Scientist: The target is a bacterial HicB family antitoxin from a type II toxin-antitoxin system: MDYVAKVSREGSQWLVEFPDCPGCATYGNSKAEAQAMAKEALDLWLESELAHGAVPPRPAYDSAKGWRITVEITLAMAIQLRWLREDRNLTQGQLAKMAGVSQQQIAKLERPGGNPTVKTLDAVGKALGMRFTGMFQAA

The starting binder is a nanobody: EVQLVESGGGLVQAGGSLRLFCAASGFTLSDYVIAWLRQAPGKRREWVALIMIGGIANYADSVKDRFTISRDNAKNTVSLQMNSLKPEDTAIYFCARIQGAKADLWGQGTQVTVSS

The predicted pose of the binder on its target:
């Protein structure tokens, strides 16, 4: 799950902003630092949205000149599950009942820093009419 | 007229602390991303810290855990608390307003000098 960053140079610094994430921005004193700081800023910003009960914005901005920044995988899974549940107008309790898991397990899946089991993801996915498919790819 | 004005600079001994302020007039600071940058004599300007509109802070590695950026909406100011100061922190410190991935407003800067 990727968001595209808008990037500009100002002297020796690199300024990065995420148009889909209002107010999510960072600097770097080199291109490499700016790329690392962009990932950190995006992950922190999205984590904060979830922690405050907000539904994170979906990626819509795209530009060939921008940087594609990948969200941390457990955070990405939490956000995607939140989107799927919200799209169906389900509470966490309703989804838990449908998936045969506890509401606490659903809350944990949608929380930043979660580490769900593949079995739990499969059960929740089936309850949502979705297939969870995990595949390893070359780096 | 829109302006940013830095204050709070001065001379401090190594290991000491200093608090810088960036005051805005003509606009609301909390509507923008605000950054602190610094420039030592003969060196490139570098960014130091940044506070996002939502209050999330980000820091350059060289100042992480020593510096804290914060915002006071009632006073329309951003501050930089600088602890455990080192001689290499000696620089002119600037605040900047960020919009559209660009610094479009700069203060005049405030001098910080850290003596060994």
């Amino acid at each position: 799950m990727d968001y595209v960053a808008k990037v500009s140079r100002e002297g020796s610094q690199w300024l990065v902003e995420f148009p889909d994430c209002p107010g999510c921005a960072t600097y770097g004193n080199s291109k490499a630092e700016a790329q690392a700081m962009a990932k950190e800023a995006l992950d922190l910003w999205l984590e904060s949205e979830l922690a405050h009960g907000a539904v994170p914005p979906r990626p819509a901005y795209d530009s060939a000149k921008g940087w594609r920044i990948t969200v941390e995988i457990t955070l990405a899974m939490a956000i995607q599950l939140r989107w799927l549940r919200e799209d169906r107008n389900l509470t966490q309790g309703q989804l838990a009942k449908m998936a045969g898991v506890s509401q606490q397990q659903i809350a944990k899946l949608e929380r930043p820093g979660g580490n769900p089991t593949v079995k739990t993801l499969d059960a929740v996915g089936k309850a949502l009419g979705m297939r969870f498919t995990g595949m390893f790819q070359a780096a | 007229e829109v302006q940013l004005v830095e204050s709070g600079g001065g001379l401090v001994q190594a290991g000491g602390s200093l608090r810088l302020f960036c005051a805005a007039s003509g606009f609301t600071l909390s509507d923008y991303v605000i950054a602190w940058l610094r420039q030592a004599p003969g060196k490139r300007r570098e960014w130091v810290a940044l506070i996002m509109i939502g209050g999330i802070a980000n820091y350059a590695d060289s100042v992480k855990d020593r510096f804290t950026i914060s915002r006071d909406n009632a006073k329309n100011t951003v501050s930089l608390q600088m602890n455990s100061l080192k001689p290499e922190d000696t620089a002119i410190y600037f605040c900047a307003r960020i919009q559209g991935a660009k610094a479009d407003l700069w203060g005049q800067g405030t001098q910080v000098t850290v003596s060994s």

Which target surface are we considering?

Colleague: One formed by strands carrying Lys6, Ser8, Leu15, Glu17 and Tyr27, nearby loops, and a helical stretch from Glu33 to Ser48. Numbering is sequential along each chain, not an antibody scheme. All structures and binding changes here are computed, with no measurement to confirm them.

Scientist: We begin in the binder's CDR3, with Ile98 to Trp and Ala101 to Arg. What do the original residues touch?

Colleague: The starting design, our baseline, has no reliable pose, so its contacts are unknown. The pair is predicted to be deleterious. The variant cannot be placed either, leaving the cause open.

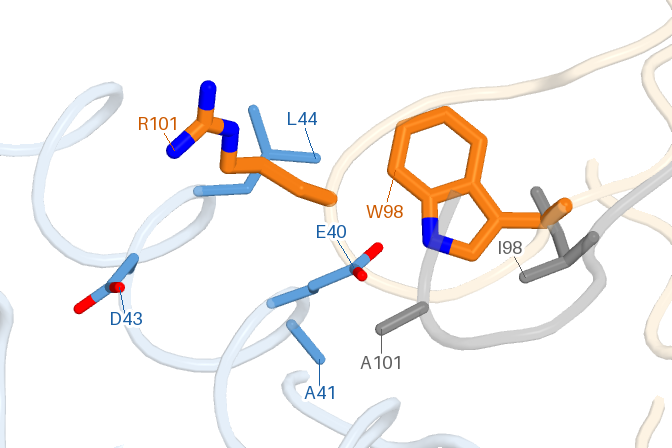
Ile98 to Trp and Ala101 to Arg, old binder overlaid on the new pose, with old side chains gray, new ones orange, and target Glu40, Ala41, Asp43 and Leu44 blue. Only one of the repeated predictions is pictured each time, with dashes for its possible hydrogen bonds; a bond that most other predictions lack is treated as absent in the text.

Scientist: What about Ile56 to Met in CDR2, with Gly100 to Ala and Ala101 to Ser in CDR3?

Colleague: That comes out behind in the prediction. These modest substitutions yield no trustworthy interface to interpret.

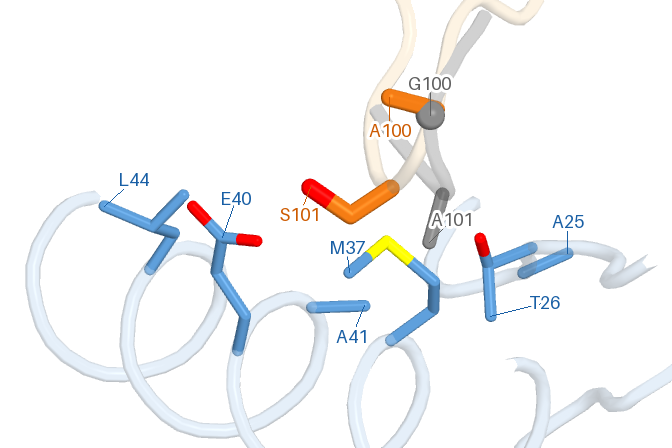
Gly100 to Ala and Ala101 to Ser, old binder overlaid on the new pose, near target Ala25, Met37 and Leu44.

Scientist: And Ile98 to Tyr alone?

Colleague: It is predicted to bind more weakly. Both designs with an aromatic ring here have fallen behind, without a dependable pose to show why.

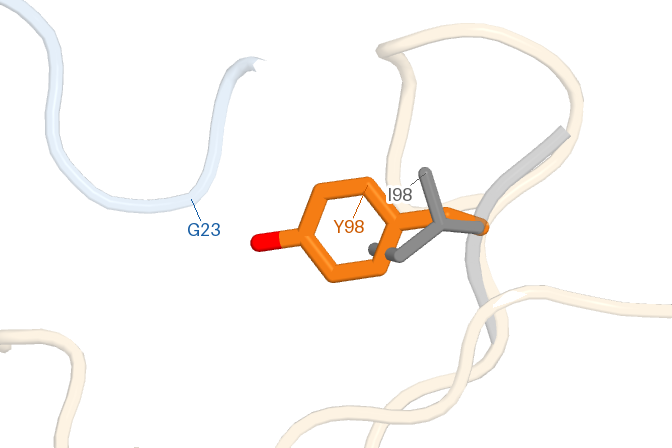
Ile98 to Tyr, old binder overlaid on the new pose, near target Gly23.

Scientist: Next is Leu50 to Arg, in CDR2.

Colleague: Trading that hydrophobic side chain for a positive one is predicted to be deleterious. The binder's placement stays uncertain.

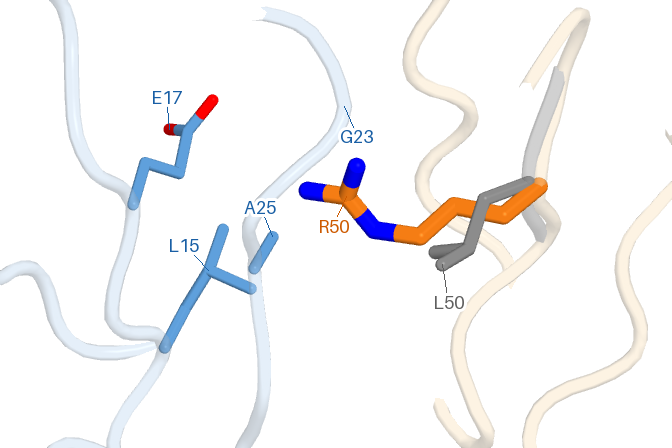
Leu50 to Arg, old binder overlaid on the new pose, near target Leu15, Glu17 and Ala25.

Scientist: How about Asn58 to Lys in CDR2, with Lys102 to His in CDR3?

Colleague: The prediction puts it behind the baseline. Effectively moving a positive charge between loops brings no credible pose.

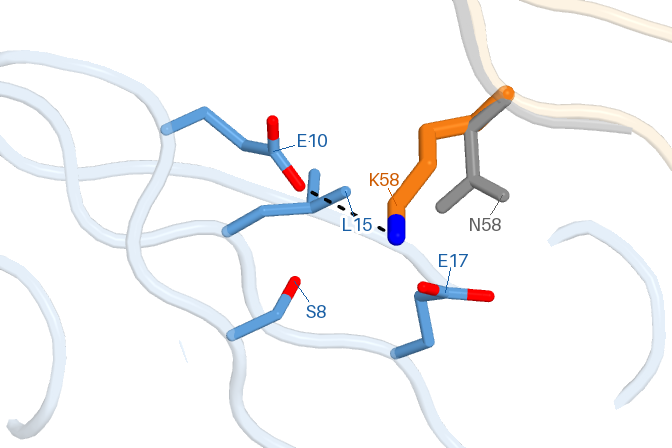
Asn58 to Lys, old binder overlaid on the new pose, near target Glu10, Leu15 and Glu17.

Scientist: Then Ile56 to Phe with Asn58 to Asp?

Colleague: Weaker binding is predicted. The contacts remain unknown, and the ring's effect cannot be separated from the acid's.

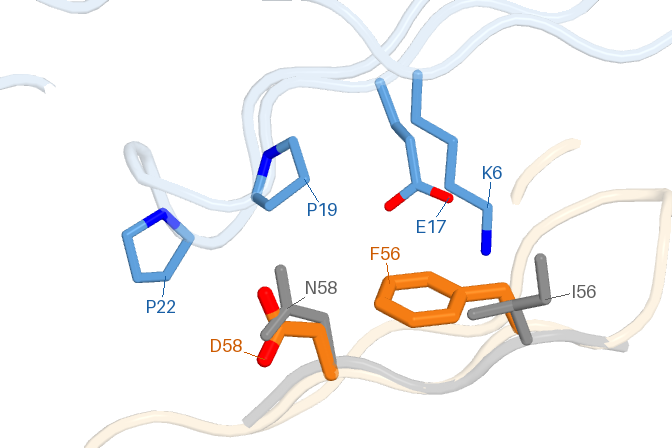
Ile56 to Phe and Asn58 to Asp, old binder overlaid on the new pose, near target Lys6, Glu17 and Pro19.

Scientist: And Asn58 to Val with Ala101 to Val?

Colleague: That comes out far ahead in the prediction and becomes the baseline, now with a well-defined pose. Binder Val58 rests against target Met37. Binder Val101 nestles among target Lys6, Val7, Ser8, Leu15, Val16 and Glu17, with a backbone hydrogen bond to Ser8. Compact hydrophobic groups plausibly anchor one loop on the helix and another on the strands, though neither mutation can take sole credit.

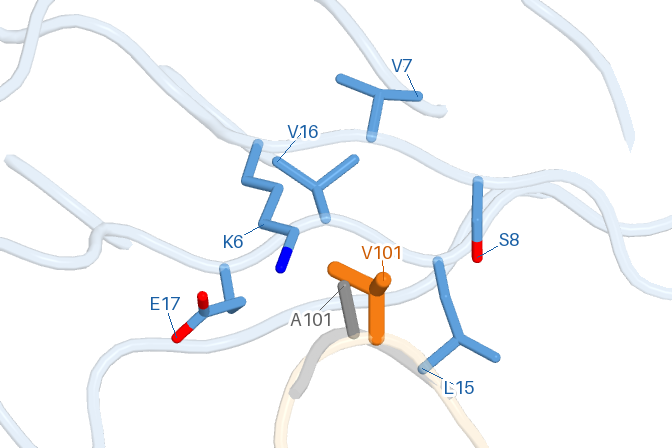
Ala101 to Val, beside target Lys6, Val7, Ser8, Leu15, Val16 and Glu17.

Scientist: With binder Val58 against target Met37, what does Val58 to Leu do?

Colleague: It is predicted to be strongly deleterious, and the pose becomes unreliable. Leucine's longer reach may suit this spot poorly.

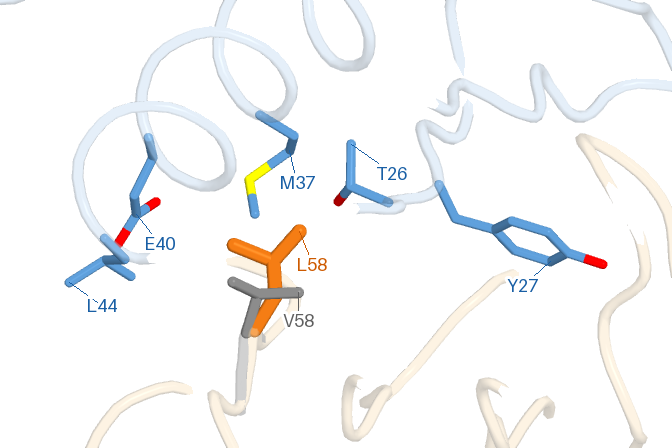
Val58 to Leu, overlaid on the earlier pose, near target Thr26, Met37 and Glu40.

Scientist: And Val58 to Ile, at that same contact?

Colleague: Much weaker binding is predicted, again without a settled pose. Isoleucine keeps valine's branching and adds just one carbon, suggesting that size matters here.

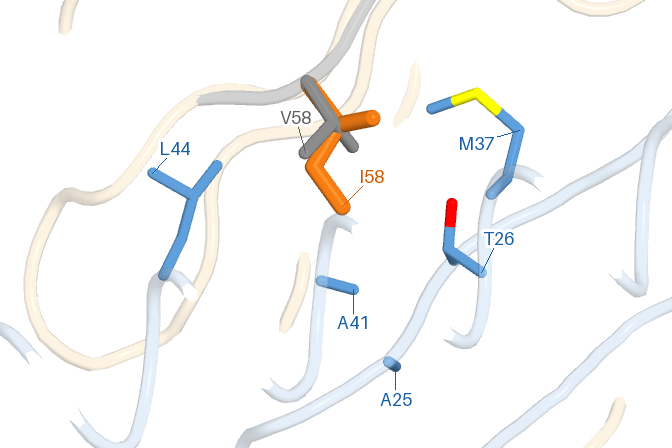
Val58 to Ile, overlaid on the earlier pose, near target Thr26, Met37 and Ala41.

Scientist: This round combines Gly100 to Asp, Val101 to Tyr and Ala103 to Pro. What is being replaced?

Colleague: Gly100 grazes target Glu17, Val101 sits on the strands, and Ala103 has a backbone hydrogen bond to target Glu10. The combination is predicted to be beneficial, and all three carry forward. Asp100 has no consistent contact, Tyr101 lies against target Lys6 and Glu17 while keeping the Ser8 bond, and Pro103 leans on target Glu10. Proline may stiffen the loop, but the contacts do not explain the gain.

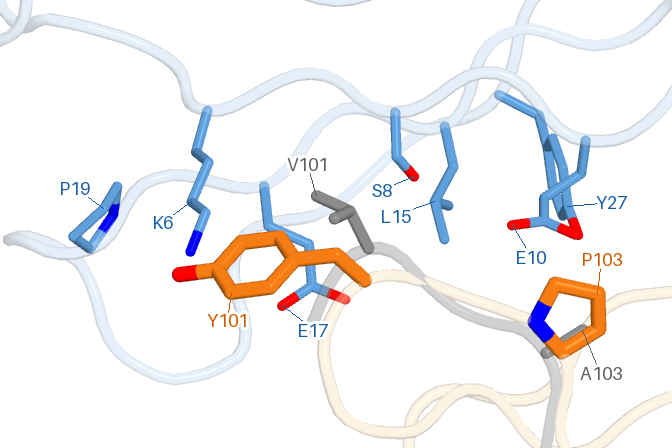
Val101 to Tyr and Ala103 to Pro, beside target Lys6, Ser8, Glu10 and Glu17.

Scientist: In CDR1, Val33 touches target Ala25 and Ala35 touches target Tyr27. What about Val33 to Phe with Ala35 to Met?

Colleague: They are predicted to be neutral, so the baseline stays. The pose shifts, bringing Phe33 to target Tyr27 and Met35 to target Gly23. The added bulk seems to exchange one fit for a comparable one.

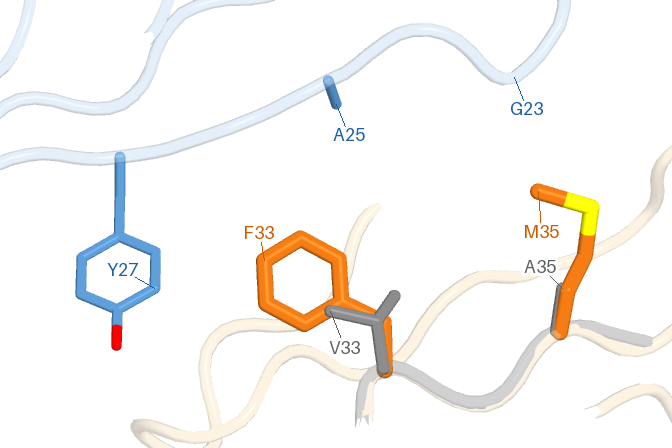
Val33 to Phe and Ala35 to Met, old binder overlaid on the new pose, near target Gly23, Ala25 and Tyr27.

Scientist: Binder Lys102 only brushes target Glu10 and Leu15. What happens with Lys102 to Arg?

Colleague: It falls far behind in the prediction and can no longer be placed reliably. The charge is unchanged, and such light contacts do not account for the loss.

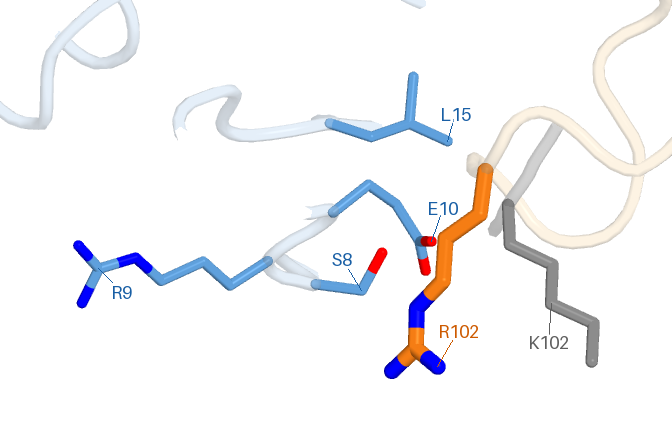
Lys102 to Arg, overlaid on the earlier pose, near target Arg9, Glu10 and Leu15.

Scientist: Next come Val58 to Leu, Tyr101 to Ala and Pro103 to Leu.

Colleague: Val58 now meets target Met37 and Ala41, Tyr101 target Lys6 and Glu17, and Pro103 target Glu10. The variant is predicted to bind much more weakly. Leu58 additionally reaches target Glu40, Ala101 touches target Leu15, and Leu103 meets target Tyr27. However, binder Leu37 and Arg45 lose contacts with target Gln13 and Ser12, respectively. Binder Asp100 gains a backbone hydrogen bond to target Glu17, but their negative charges come close. Repulsion, extra bulk at 58 and less at 101 could all contribute.

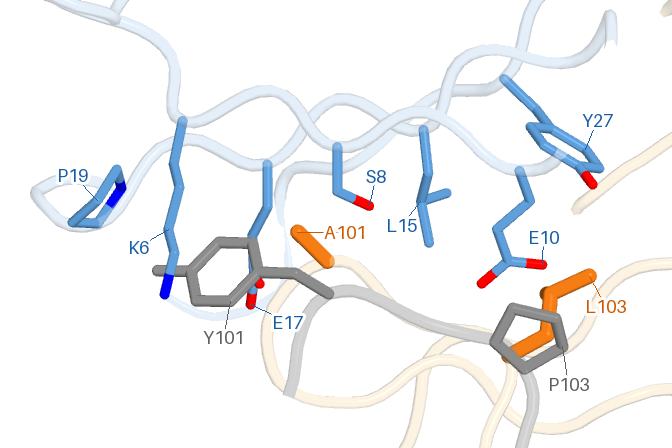
Tyr101 to Ala and Pro103 to Leu, beside target Glu10, Leu15, Glu17 and Tyr27.

Scientist: What about Tyr101 to Lys, replacing the ring that lies on target Lys6 and Glu17?

Colleague: That is predicted to be strongly deleterious, leaving no dependable pose. Although target Glu17 offers an opposite charge, lysine may be unwelcome beside target Lys6 and the hydrophobic Leu15.

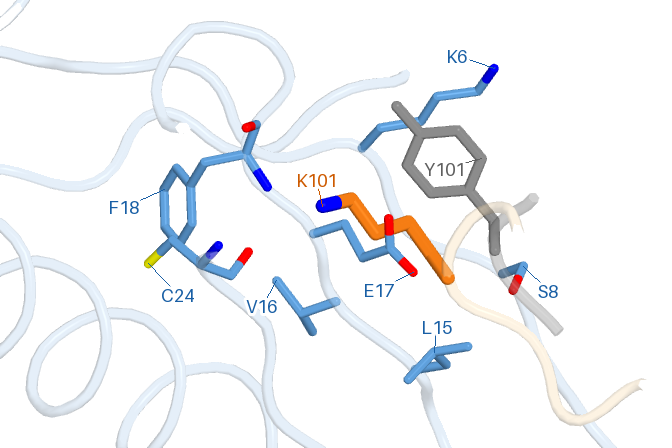
Tyr101 to Lys, overlaid on the earlier pose, near target Lys6, Leu15 and Glu17.

Scientist: And Tyr59 to Arg, Ile98 to Pro and Tyr101 to Phe together?

Colleague: Tyr59 skims target Met37, Ile98 presses against target Leu15 and Tyr27, and Tyr101 sits as before. The trio comes out far behind in the prediction, with its placement uncertain. Proline might distort CDR3 and sacrifice isoleucine's packing, but its effect is not isolated.

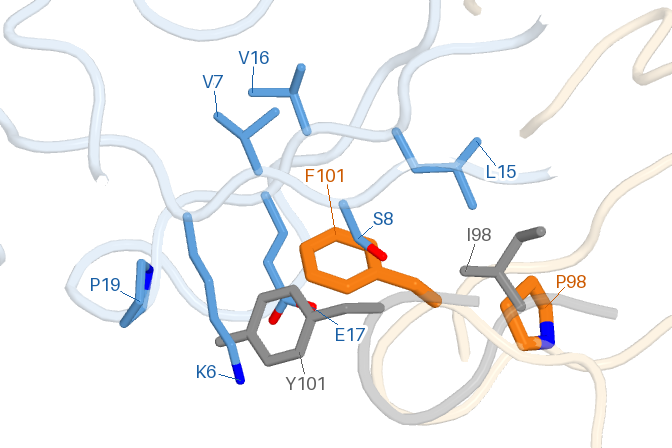
Ile98 to Pro and Tyr101 to Phe, with target Lys6, Ser8, Leu15 and Glu17.

Scientist: What about Tyr101 to Leu, again replacing the ring on target Lys6 and Glu17?

Colleague: It is predicted to bind more tightly and becomes the baseline. Leu101 regains valine's packing against target Val7, Ser8, Leu15 and Val16, keeps Lys6 and Glu17, and makes backbone hydrogen bonds to Ser8 and Glu17. Leucine probably settles onto the strands better than the ring does. That apparently outweighs the contacts lost from binder Leu37 to target Gln13, and from binder Arg45 to target Ser12 and Gln13.

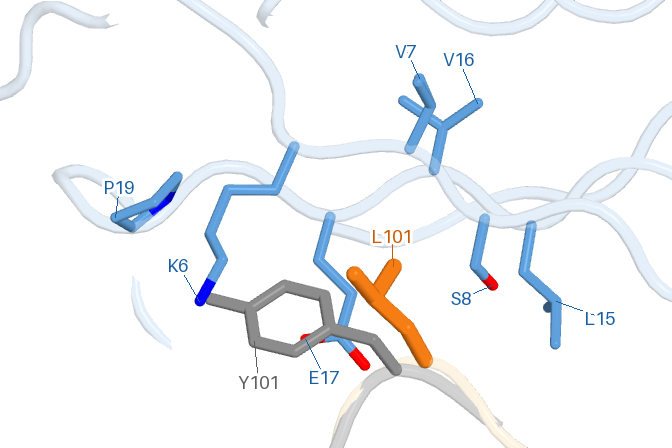
Tyr101 to Leu, beside target Lys6, Val7, Ser8, Leu15, Val16 and Glu17.

Scientist: How do Val58 to Asn, Asp100 to Ala and Leu101 to Ala fare?

Colleague: Val58 rests on target Met37 and Ala41, Asp100 grazes target Glu17, and Leu101 covers the strands. A large loss of binding is predicted. Asn58 hydrogen bonds to target Thr26 instead of packing against the helix, and binder Asp61 approaches the similarly charged target Glu33. Ala101 keeps the backbone bonds but packs only against target Leu15 and Glu17. Hydrogen bonds seem not to replace the lost hydrophobic contact.

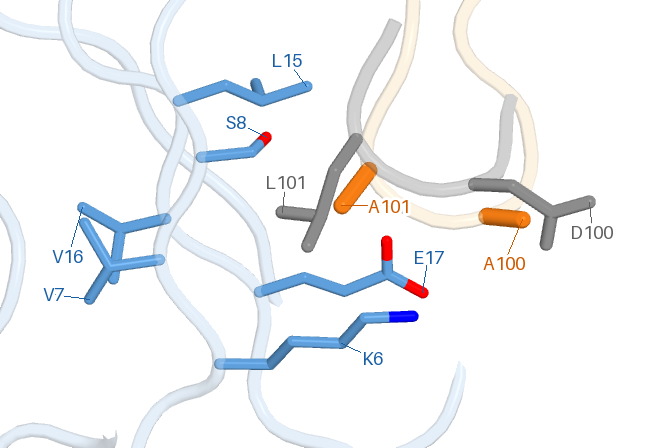
Asp100 to Ala and Leu101 to Ala, beside target Lys6, Ser8, Leu15 and Glu17.

Scientist: And Val33 to Ala, Tyr59 to Leu and Leu101 to Ile?

Colleague: Val33 touches target Ala25, Tyr59 brushes target Met37, and Leu101 holds the strands. The set is predicted to be strongly deleterious, and no trustworthy pose remains. Isoleucine's branching could fit poorly, but valine branches likewise and is accommodated at 101, so the other mutations may matter.

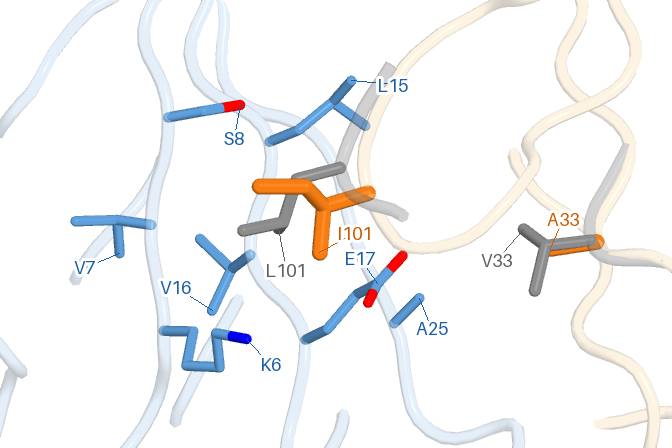
Val33 to Ala and Leu101 to Ile, overlaid on the earlier pose, near target Ser8, Leu15, Glu17 and Ala25.

Scientist: Which design is best overall?

Colleague: The one carrying Asn58 to Val, Gly100 to Asp, Ala101 to Leu and Ala103 to Pro. It has a confidently modelled interface and comes out far ahead of the start in the prediction: EVQLVESGGGLVQAGGSLRLFCAASGFTLSDYVIAWLRQAPGKRREWVALIMIGGIAVYADSVKDRFTISRDNAKNTVSLQMNSLKPEDTAIYFCARIQDLKPDLWGQGTQVTVSS

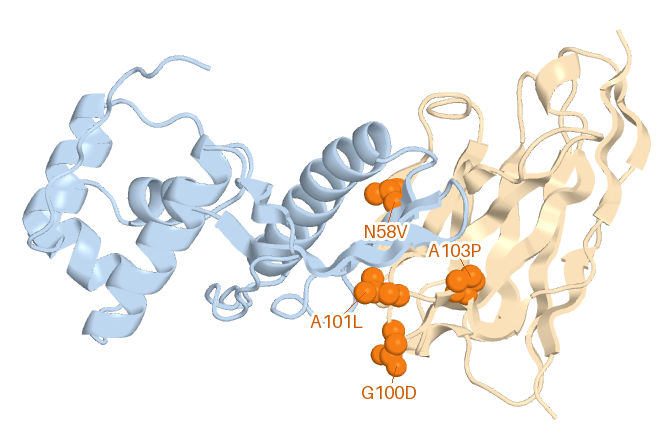
The whole final complex, target pale blue and binder pale orange, with side chains that differ from the start as orange spheres.

Scientist: So what does this target want from a binder?

Colleague: The predictions favor two well-sized hydrophobic anchors: leucine at 101 on the target's strands, backed by backbone hydrogen bonds, and valine at 58 against target Met37 and Ala41. Largely nonpolar residues support them. Binder Ala35, Leu37, Trp47 and Ile98 gather around target Tyr27, Val33 and Leu50 cover target Ala25, and Ile56 meets target Leu44, Trp45 and Ser48. Binder Lys64 adds a salt bridge with target Glu40. Asp100 and Pro103 belong to the favored CDR3, though their individual worth is unknown.

The predictions argue against lysine at 101 and, less directly, against alanine there or polar residues at 58. They also disfavor some seemingly conservative swaps: leucine or isoleucine at 58, and arginine at 102.